Biochemist: The target is ribosomal silencing factor RsfS from Ignavibacteriota: MAVTVKKPRTVKGFATLCAQLAAEKLAENIQILDLTKIESAPADYFVICTCQSDTQVRAVAGIVEQGGKEAGSGIPRSEGWDSQWIIIDFFDVVVHIMHHEARDFYKLEKMWSDAEFSILNENSNVVPLKAPTKNSKKSVEIVPEKE

The starting antibody Fv, numbered sequentially along its heavy (H:) and light (L:) chains, is: VH: EVQLVQSGPELKKPGASVKVSCKASGYSFRFYFMNWVRQAPGQGLEWMGWIEVGTGKTTYADDFKGRFVFSLDTSVSTAYLQISSLKAEDTAVYYCERMPPIFNWGQGTLVTVSS VL: DIQVTQSPSSLSASVGDRVTITCITSTDGIHILNWYQQKPGKVPKLLISGASNLQPGVPSRFSGSGSGTDFTLTISSLQPEDVATYYCLQMYDQLATFGQGTKVEIK

Co-folded model of the target and the binder:
């Protein structure tokens, strides 16, 4: 059954839609990165989310790809369907669906820490995230027992 | 079709420098990491490090800090490995490998260092 | 430091045999473990990513399993074209380390 989606009017609205679609398949730690003030950035927005299994990675990628097409994005470029990290490239918005092992290893949000970060609240509305500056963004960084 | 095409073999003397190129096509070059992997004759694979193509940030394995420099020219979708002050033990095949989500290998570049 | 111990270093088996190669990591932290095949004279090729994800075009007789520190690559029925050196790669803490390799031959 396809999800009927409302066509967004803006690139930010489309990124929000992608985040909301990922949330429907229970992706976690969903972050929306506004890259528009980063001069050499490869897109206007990233959406990054975390999955707990390879099966979930594919399920989330499937709903995002289909929902984006239904919202009028055209056919995105996608890669990594047999890996722990699927990228769905809608050109202005790039969605990164990552197994938690890949999220931890690649630290994609640290790589782009100069972006403006947002998340979805409990009502699926975009709200700013008070991310740490650089280094790591830990969903559990309040646990000081490391090392 | 994703392709990584590396520059041809190099024969160098000790003390010289070499620059190996790895030209990418068939994908959005700027989203990925480029690995560099060394294989000396008859030996196993060694991970040298990577370059984050979107930011230009480099990470080197400990044994490759110093004389080995990764770089990019994103206008031609090409990654580079430069080795300075070449030594005989630098004789090896050098591979580029695109890292996730799909792992594609270049064909390798043989660098031979001999007097 | 991160150490990856791959065993055996070489093996010889008959066509049709089950072959198992193991990779033991020195850390039990969250990491990614990949398996590569390098046939004689060829470039390496990724077989399995993330311990168990079989890559496109890789025969189903190849499988990977394991977690924590112990990982295995299995060839359920060895074929002549599987003669190669196999490497594991551990990706941990923004670094990666290859195992020393396992050379597989047909006897």
């Amino acid at each position: 059954m396809a999800v009927t989606v409302k066509k967004p009017r803006t690139v930010k609205g489309f990124a929000t839609l992608c985040a909301q679609l990922a949330a429907e398949k229970l992706a976690e730690n969903i972050q929306i990165l506004d890259l528009t003030k980063i001069e050499s950035a490869p897109a206007d927005y990233f959406v990054i989310c975390t999955c707990q299994s390879d099966t979930q990675v594919r399920a989330v990628a499937g709903i995002v790809e289909q929902g984006g097409k239904e919202a009028g994005s055209g056919i995105p470029r996608s890669e990594g369907w047999d890996s722990q990290w699927i990228i769905i490239d809608f050109f202005d918005v790039v969605v990164h669906i990552m197994h938690h092992e890949a999220r931890d290893f690649y630290k994609l949000e640290k790589m782009w820490s100069d972006a403006e970060f947002s998340i979805l609240n409990e009502n699926s509305n975009v709200v700013p995230l008070k991310a740490p500056t650089k280094n790591s963004k830990k969903s559990v960084e309040i646990v000081p027992e490391k090392e | 079709e994703v392709q990584l095409v590396q520059s041809g073999p190099e024969l160098k003397k000790p003390g010289a420098s070499v620059k190996v190129s790895c030209k990418a096509s068939g994908y959005s070059f700027r989203f990925y990491f480029m690995n560099w992997v060394r294989q000396a004759p008859g030996q196993g694979l060694e991970w040298m490090g990577w370059i984050e193509v979107g930011t230009g940030k480099t990470t080197y394995a400990d044994d490759f800090k110093g004389r080995f420099v990764f770089s990019l020219d994103t206008s031609v979708s090409t990654a580079y490995l430069q080795i300075s002050s070449l030594k005989a033990e630098d004789t090896a095949v050098y591979y580029c490998e695109r890292m996730p989500p799909i792992f594609n290998w270049g064909q390798g570049t043989l660098v031979t260092v001999s007097s | 430091d991160i150490q990856v111990t791959q065993s055996p270093s070489s093996l010889s088996a008959s066509v049709g045999d089950r072959v198992t190669i193991t990779c033991i990591t020195s850390t039990d932290g969250i990491h990614i473990l990949n398996w590569y095949q390098q046939k004689p004279g060829k470039v390496p090729k990724l077989l399995i990513s993330g311990a168990s994800n079989l890559q496109p075009g890789v025969p189903s007789r190849f499988s990977g399993s394991g977690s924590g520190t112990d990982f295995t690559l299995t060839i359920s029925s060895l074929q002549p074209e599987d003669v190669a050196t196999y490497y594991c790669l551990q990706m941990y803490d923004q670094l990666a380390t290859f195992g020393q390799g396992t050379k597989v031959e047909i006897k």

Structural biologist: Every structure and binding outcome here is computed, not measured.

Biochemist: After H:Phe31 to Leu, H:Pro100 to Leu and H:Pro101 to Gly, how does binding compare with the start?

Structural biologist: It is predicted to be better, making this the baseline. In CDR-H1, H:Leu31 keeps the target's hydrophobic Pro42, Phe46 and Val94 but leaves charged Asp89. In CDR-H3, H:Leu100 trades Trp85 and Tyr106 for Phe105, and H:Gly101 loses proline's contacts. Removing prolines may relax the loop, but no swap is isolated.

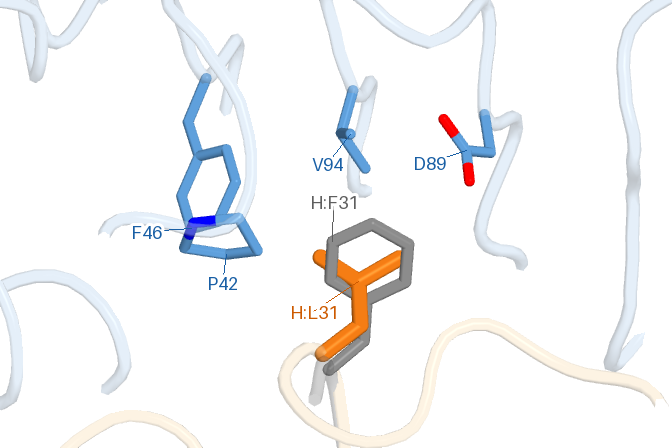
H:Phe31 to Leu near Pro42, Phe46, Asp89 and Val94, with the old side chain gray, the new orange and target residues blue. The close-ups each come from a single predicted structure, whose polar contacts are dashed; some don't hold up in repeat predictions, and the text doesn't count them.

Biochemist: Do H:Tyr27 to Gln, H:Val53 to Asn and L:Tyr92 to Pro help, hurt or neither?

Structural biologist: They are predicted to hurt. H:Gln27 gains backbone hydrogen bonds to Arg77 and Glu79, but the binder shifts. H:Phe33 loses Tyr106 and H:Trp50 loses Phe105 and Tyr106, which may outweigh the polar gains.

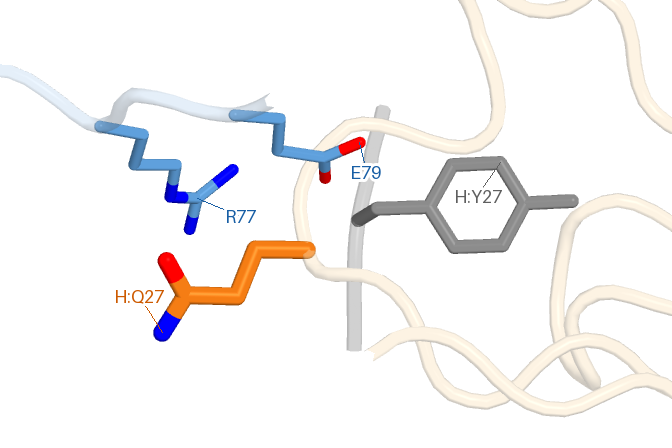
H:Tyr27 to Gln near Arg77 and Glu79.

Biochemist: Would you anticipate weaker binding with H:Tyr32 to Ala and L:Ile30 to Arg?

Structural biologist: No, the prediction is better binding, and this becomes the baseline. In CDR-L1, isoleucine lay against acidic Glu101 and Asp104. Arginine seems better suited, salt-bridging Asp104 and hydrogen-bonding His100. H:Ala32 gives up Glu79 and Ile87, while CDR-H3's backbone gains bonds to Ser83 and Glu79.

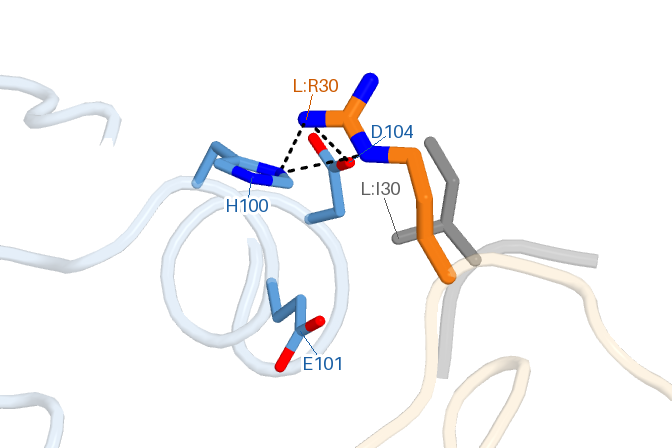
L:Ile30 to Arg near His100, Glu101 and Asp104.

Biochemist: Suppose we introduce H:Gly26 to Leu, H:Gly54 to Asn and L:Met91 to Ile?

Structural biologist: Predicted binding weakens greatly. H:Asn54 in CDR-H2 reaches Pro42 and Trp112, and L:Ile91 keeps Phe105, but the binder moves, pulling H:Trp50 off Tyr106 and H:Thr55 off Met111. The glycines may permit backbone shapes that other residues strain.

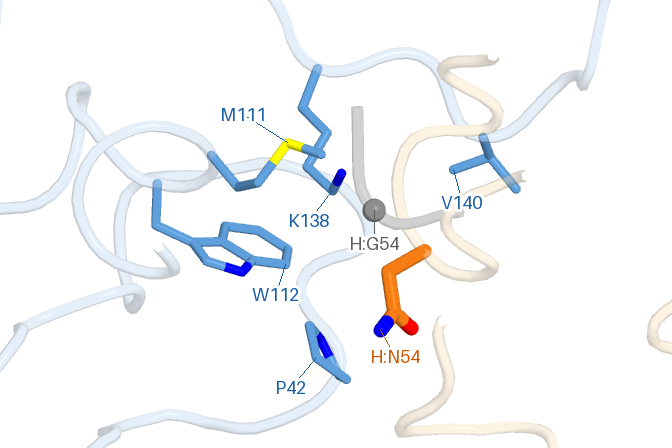
H:Gly54 to Asn near Pro42, Met111 and Trp112.

Biochemist: How do H:Phe33 to Leu, H:Glu52 to Leu and H:Val53 to Met compare with the baseline?

Structural biologist: Modelled binding is much worse. H:Phe33 in CDR-H1 spans Trp85, Tyr106, Leu108 and Met111, whereas leucine keeps only Tyr106 and Met111. H:Leu52 adds Trp112, apparently too little to offset an underfilled hydrophobic patch.

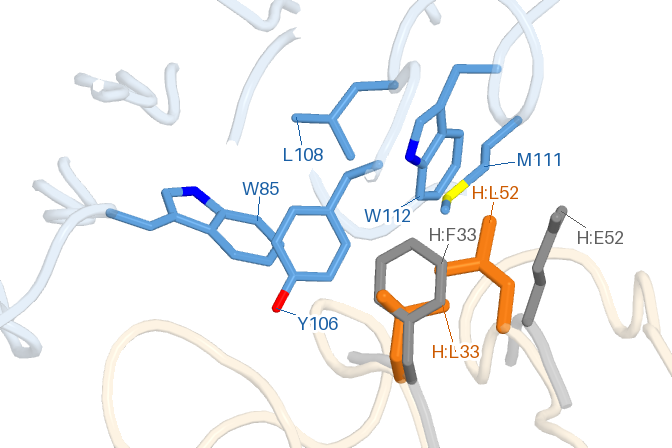
H:Phe33 to Leu and H:Glu52 to Leu near Trp85, Tyr106, Leu108, Met111 and Trp112.

Biochemist: How would you rate H:Gly101 to Phe, H:Phe103 to Ile and L:Gly50 to Leu?

Structural biologist: They hurt badly in the prediction. H:Phe101 exchanges the backbone bond to Ser83 for contact with Ala102 and Tyr106, while L:Leu50 meets Gln84. The binder shifts, perhaps to accommodate bulk where glycines sat.

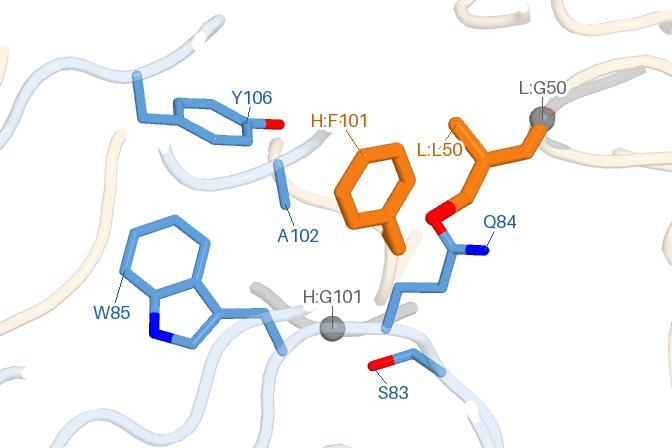
H:Gly101 to Phe and L:Gly50 to Leu near Ser83, Gln84, Ala102 and Tyr106, with the old binder laid onto the new pose.

Biochemist: Should H:Thr55 to Leu and L:Asn53 to Tyr weaken binding?

Structural biologist: No, comparable binding is expected, so the baseline stays. H:Leu55 adds Trp112 to Met111. In CDR-L2, L:Tyr53 preserves the hydrogen bond to Asp54 and adds Ser83. Losses elsewhere, including H:Ile102's bond to Glu79, may cancel these gains.

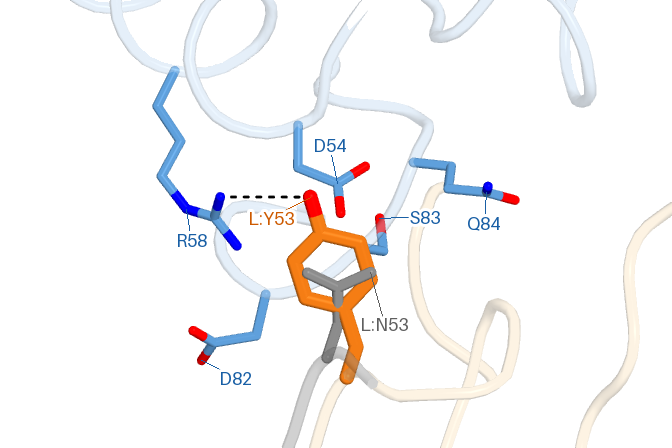
L:Asn53 to Tyr near Asp54, Asp82 and Ser83.

Biochemist: What would happen with H:Phe33 to Val and L:Tyr92 to Arg?

Structural biologist: Binding is predicted to fall sharply. Valine only grazes Met111, abandoning the rest of phenylalanine's patch. L:Arg92 in CDR-L3 brushes Phe105 just as tyrosine did, so I suspect the missing H:Phe33 ring.

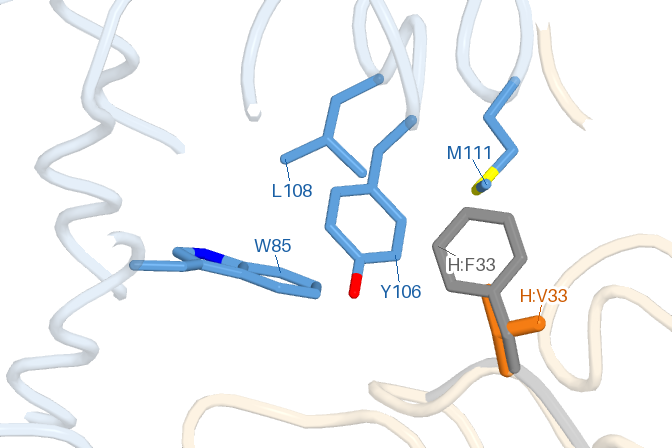
H:Phe33 to Val near Trp85, Tyr106, Leu108 and Met111.

Biochemist: How does the binder compare after H:Gly101 to Pro, L:Arg30 to Pro and L:His31 to Thr?

Structural biologist: Its predicted binding is far worse. L:Pro30 forfeits the Asp104 salt bridge and His100 bond. H:Pro101 keeps Ser83 and contacts Glu79 and Ile87, but H:Leu100 and H:Ile102 lose interactions with Glu79. Either proline could be responsible.

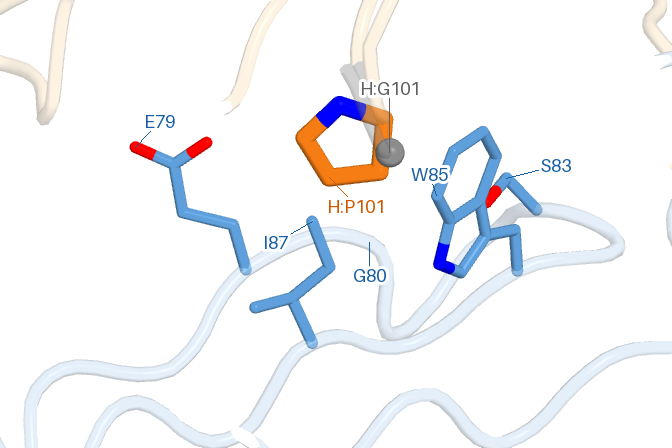
H:Gly101 to Pro near Glu79, Ser83 and Ile87.

Biochemist: Are H:Gly101 to Asp and L:Ser52 to Gly helpful, harmful or neutral?

Structural biologist: Neutral by prediction, leaving the baseline unchanged. H:Asp101 hydrogen-bonds Tyr106 instead of Ser83, and L:Gly52 loses only a faint touch on Asp54. As the binder shifts, H:Arg30 leaves Ser40 and salt-bridges Asp89, seemingly an even trade.

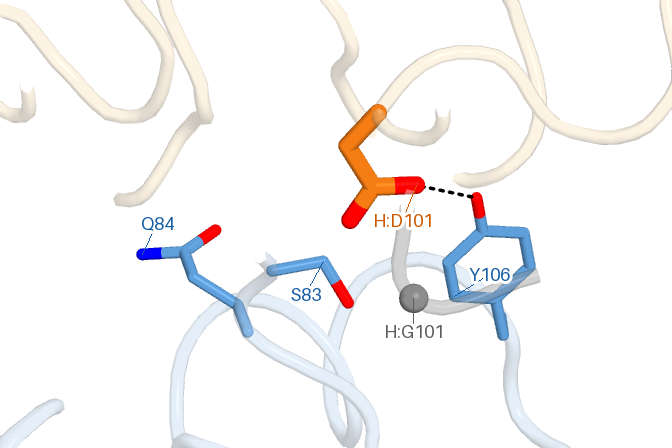
H:Gly101 to Asp near Ser83 and Tyr106, with the old binder laid onto the new pose.

Biochemist: Would you expect weaker binding from H:Gly54 to Asp, H:Gly101 to Lys and L:Tyr92 to Leu?

Structural biologist: Yes, much weaker binding is predicted. H:Lys101 loses Ser83 and lies against Glu79 without forming a salt bridge. H:Asp54 puts a charge against nonpolar Pro42 and Trp112, plausibly a poor match. The binder moves, and H:Trp50 leaves Phe105 and Tyr106.

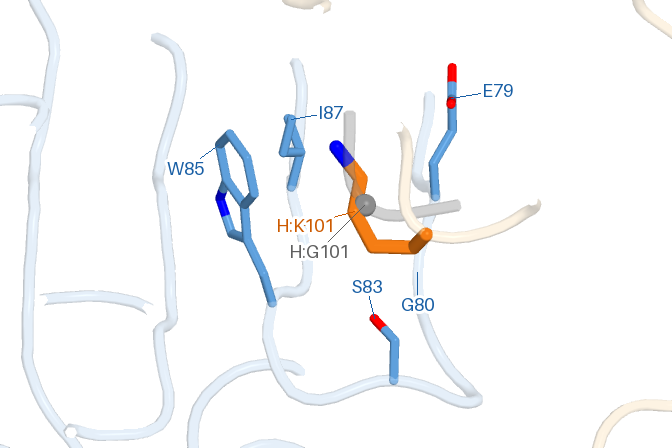
H:Gly101 to Lys near Glu79 and Ser83.

Biochemist: Suppose we make H:Gly56 to Lys and H:Met99 to Pro?

Structural biologist: Predicted binding changes little, and we keep the baseline. Neither residue at H:56 holds the target, and H:Pro99 in CDR-H3 largely releases Tyr106. The binder shifts, and a new salt bridge from H:Arg30 to Asp89 may compensate.

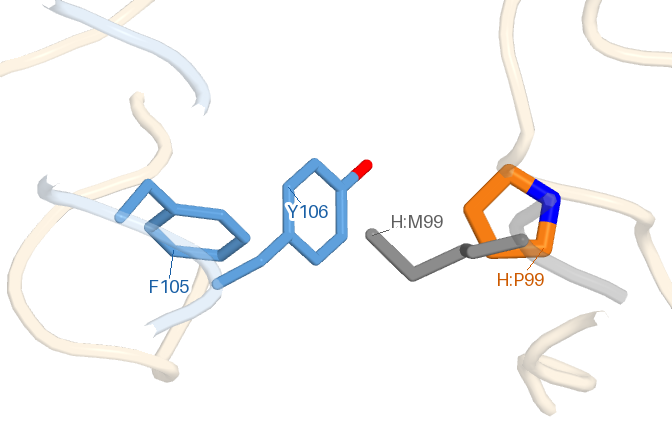
H:Met99 to Pro near Phe105 and Tyr106.

Biochemist: How do H:Phe33 to Asn and H:Leu100 to Phe compare?

Structural biologist: They are modelled to bind far worse. Small, polar H:Asn33 scarcely reaches Met111. H:Leu100 contacts Glu79, Trp85 and Ile87 in this baseline, but phenylalanine there misses Trp85. Both positions thus lose that tryptophan, probably at considerable cost.

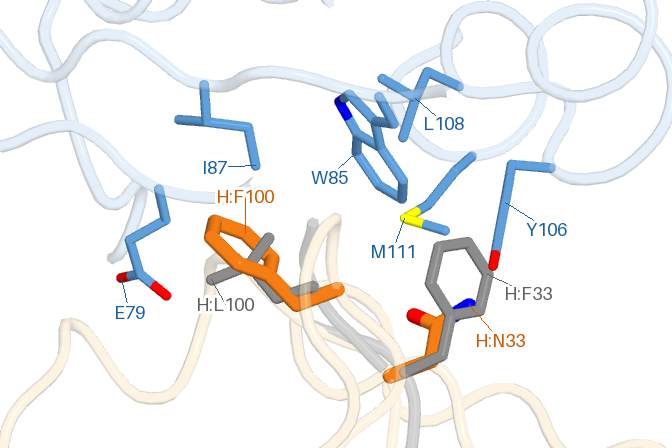
H:Leu100 to Phe and H:Phe33 to Asn near Glu79, Trp85, Ile87, Tyr106 and Met111.

Biochemist: Do H:Ser28 to Thr and H:Glu52 to His help, hurt or neither?

Structural biologist: They are predicted to help, giving a new baseline. In CDR-H2, H:His52 adds Trp112 to Met111, and a ring plausibly suits these nonpolar neighbours better than a carboxylate. H:Lys57 gains a bond to Lys110's backbone, while H:Trp50 trades Phe105 and Tyr106 for Met111. H:Thr28 makes only glancing contacts, though it may contribute.

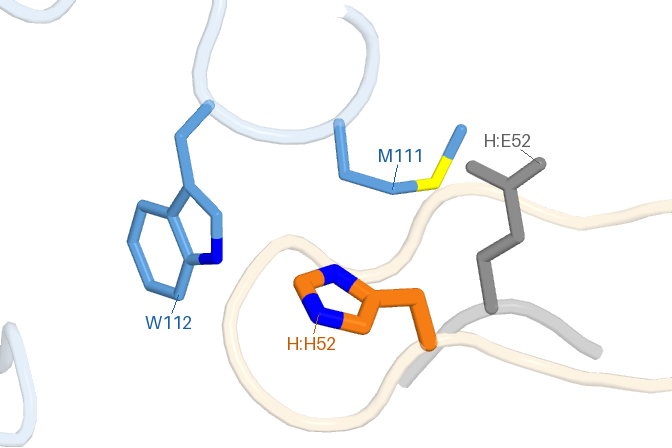
H:Glu52 to His near Met111 and Trp112.

Biochemist: Would you anticipate weaker binding with H:Lys57 to Tyr, H:Ile102 to Tyr and L:Gln94 to Val?

Structural biologist: No, comparable binding is predicted, so the baseline stands. H:Tyr57 trades hydrogen bonds with Lys110, Met111 and Ser113 for contacts with Lys134, Val140 and Ile142. H:Tyr102 gains a bond to Trp81's backbone, and L:Val94 loses one to Tyr106's. These exchanges seem to balance.

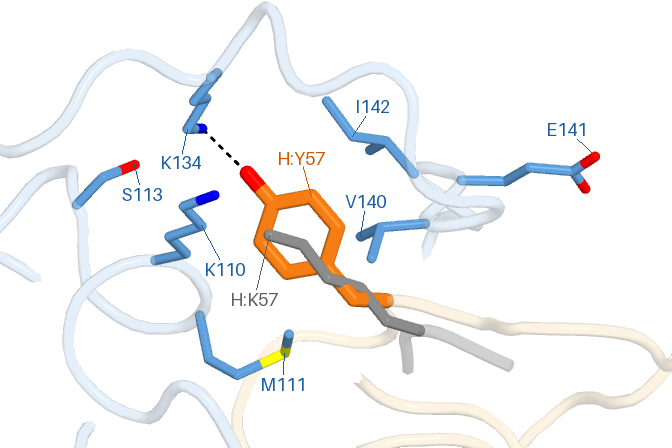
H:Lys57 to Tyr near Lys110, Met111, Ser113, Lys134, Val140 and Ile142.

Biochemist: Which design is best overall?

Structural biologist: The baseline carrying H:Thr28, H:Leu31, H:Ala32, H:His52, H:Leu100, H:Gly101 and L:Arg30, with a confidently modelled interface and far better predicted binding than the start: VH: EVQLVQSGPELKKPGASVKVSCKASGYTFRLAFMNWVRQAPGQGLEWMGWIHVGTGKTTYADDFKGRFVFSLDTSVSTAYLQISSLKAEDTAVYYCERMLGIFNWGQGTLVTVSS VL: DIQVTQSPSSLSASVGDRVTITCITSTDGRHILNWYQQKPGKVPKLLISGASNLQPGVPSRFSGSGSGTDFTLTISSLQPEDVATYYCLQMYDQLATFGQGTKVEIK

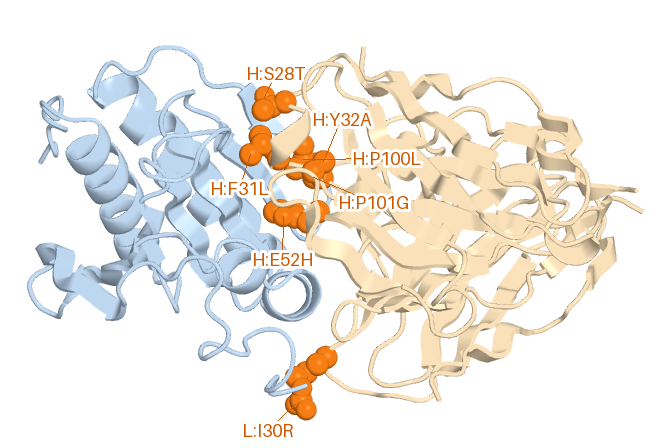
The final complex, with the target pale blue, the binder pale orange and side chains differing from the start as orange spheres.

Biochemist: What does this target want from a binder?

Structural biologist: The predictions favor hydrophobic coverage: phenylalanine at H:33 across Trp85, Tyr106, Leu108 and Met111, leucine at H:31 against Pro42, Phe46 and Val94, leucine at H:100 against Trp85 and Ile87, and histidine at H:52 beside Met111 and Trp112. L:Ile32 and L:Met91 cover Phe105.

Around these, they favor complementary polar groups: H:Arg98 with Glu79, L:Asp93 with Lys107, and a hydrogen-bonding residue at L:53 with Asp54. Arginine at L:30 also looks useful, although its Asp104 salt bridge is not a steady feature of the final model.

They disfavor shrinking H:Phe33, replacing H:Gly54 or L:Tyr92, and putting phenylalanine, lysine or proline at H:101, where glycine or aspartate is accommodated. Since swaps always come in groups, each preference is an inference, with H:Phe33 the best supported.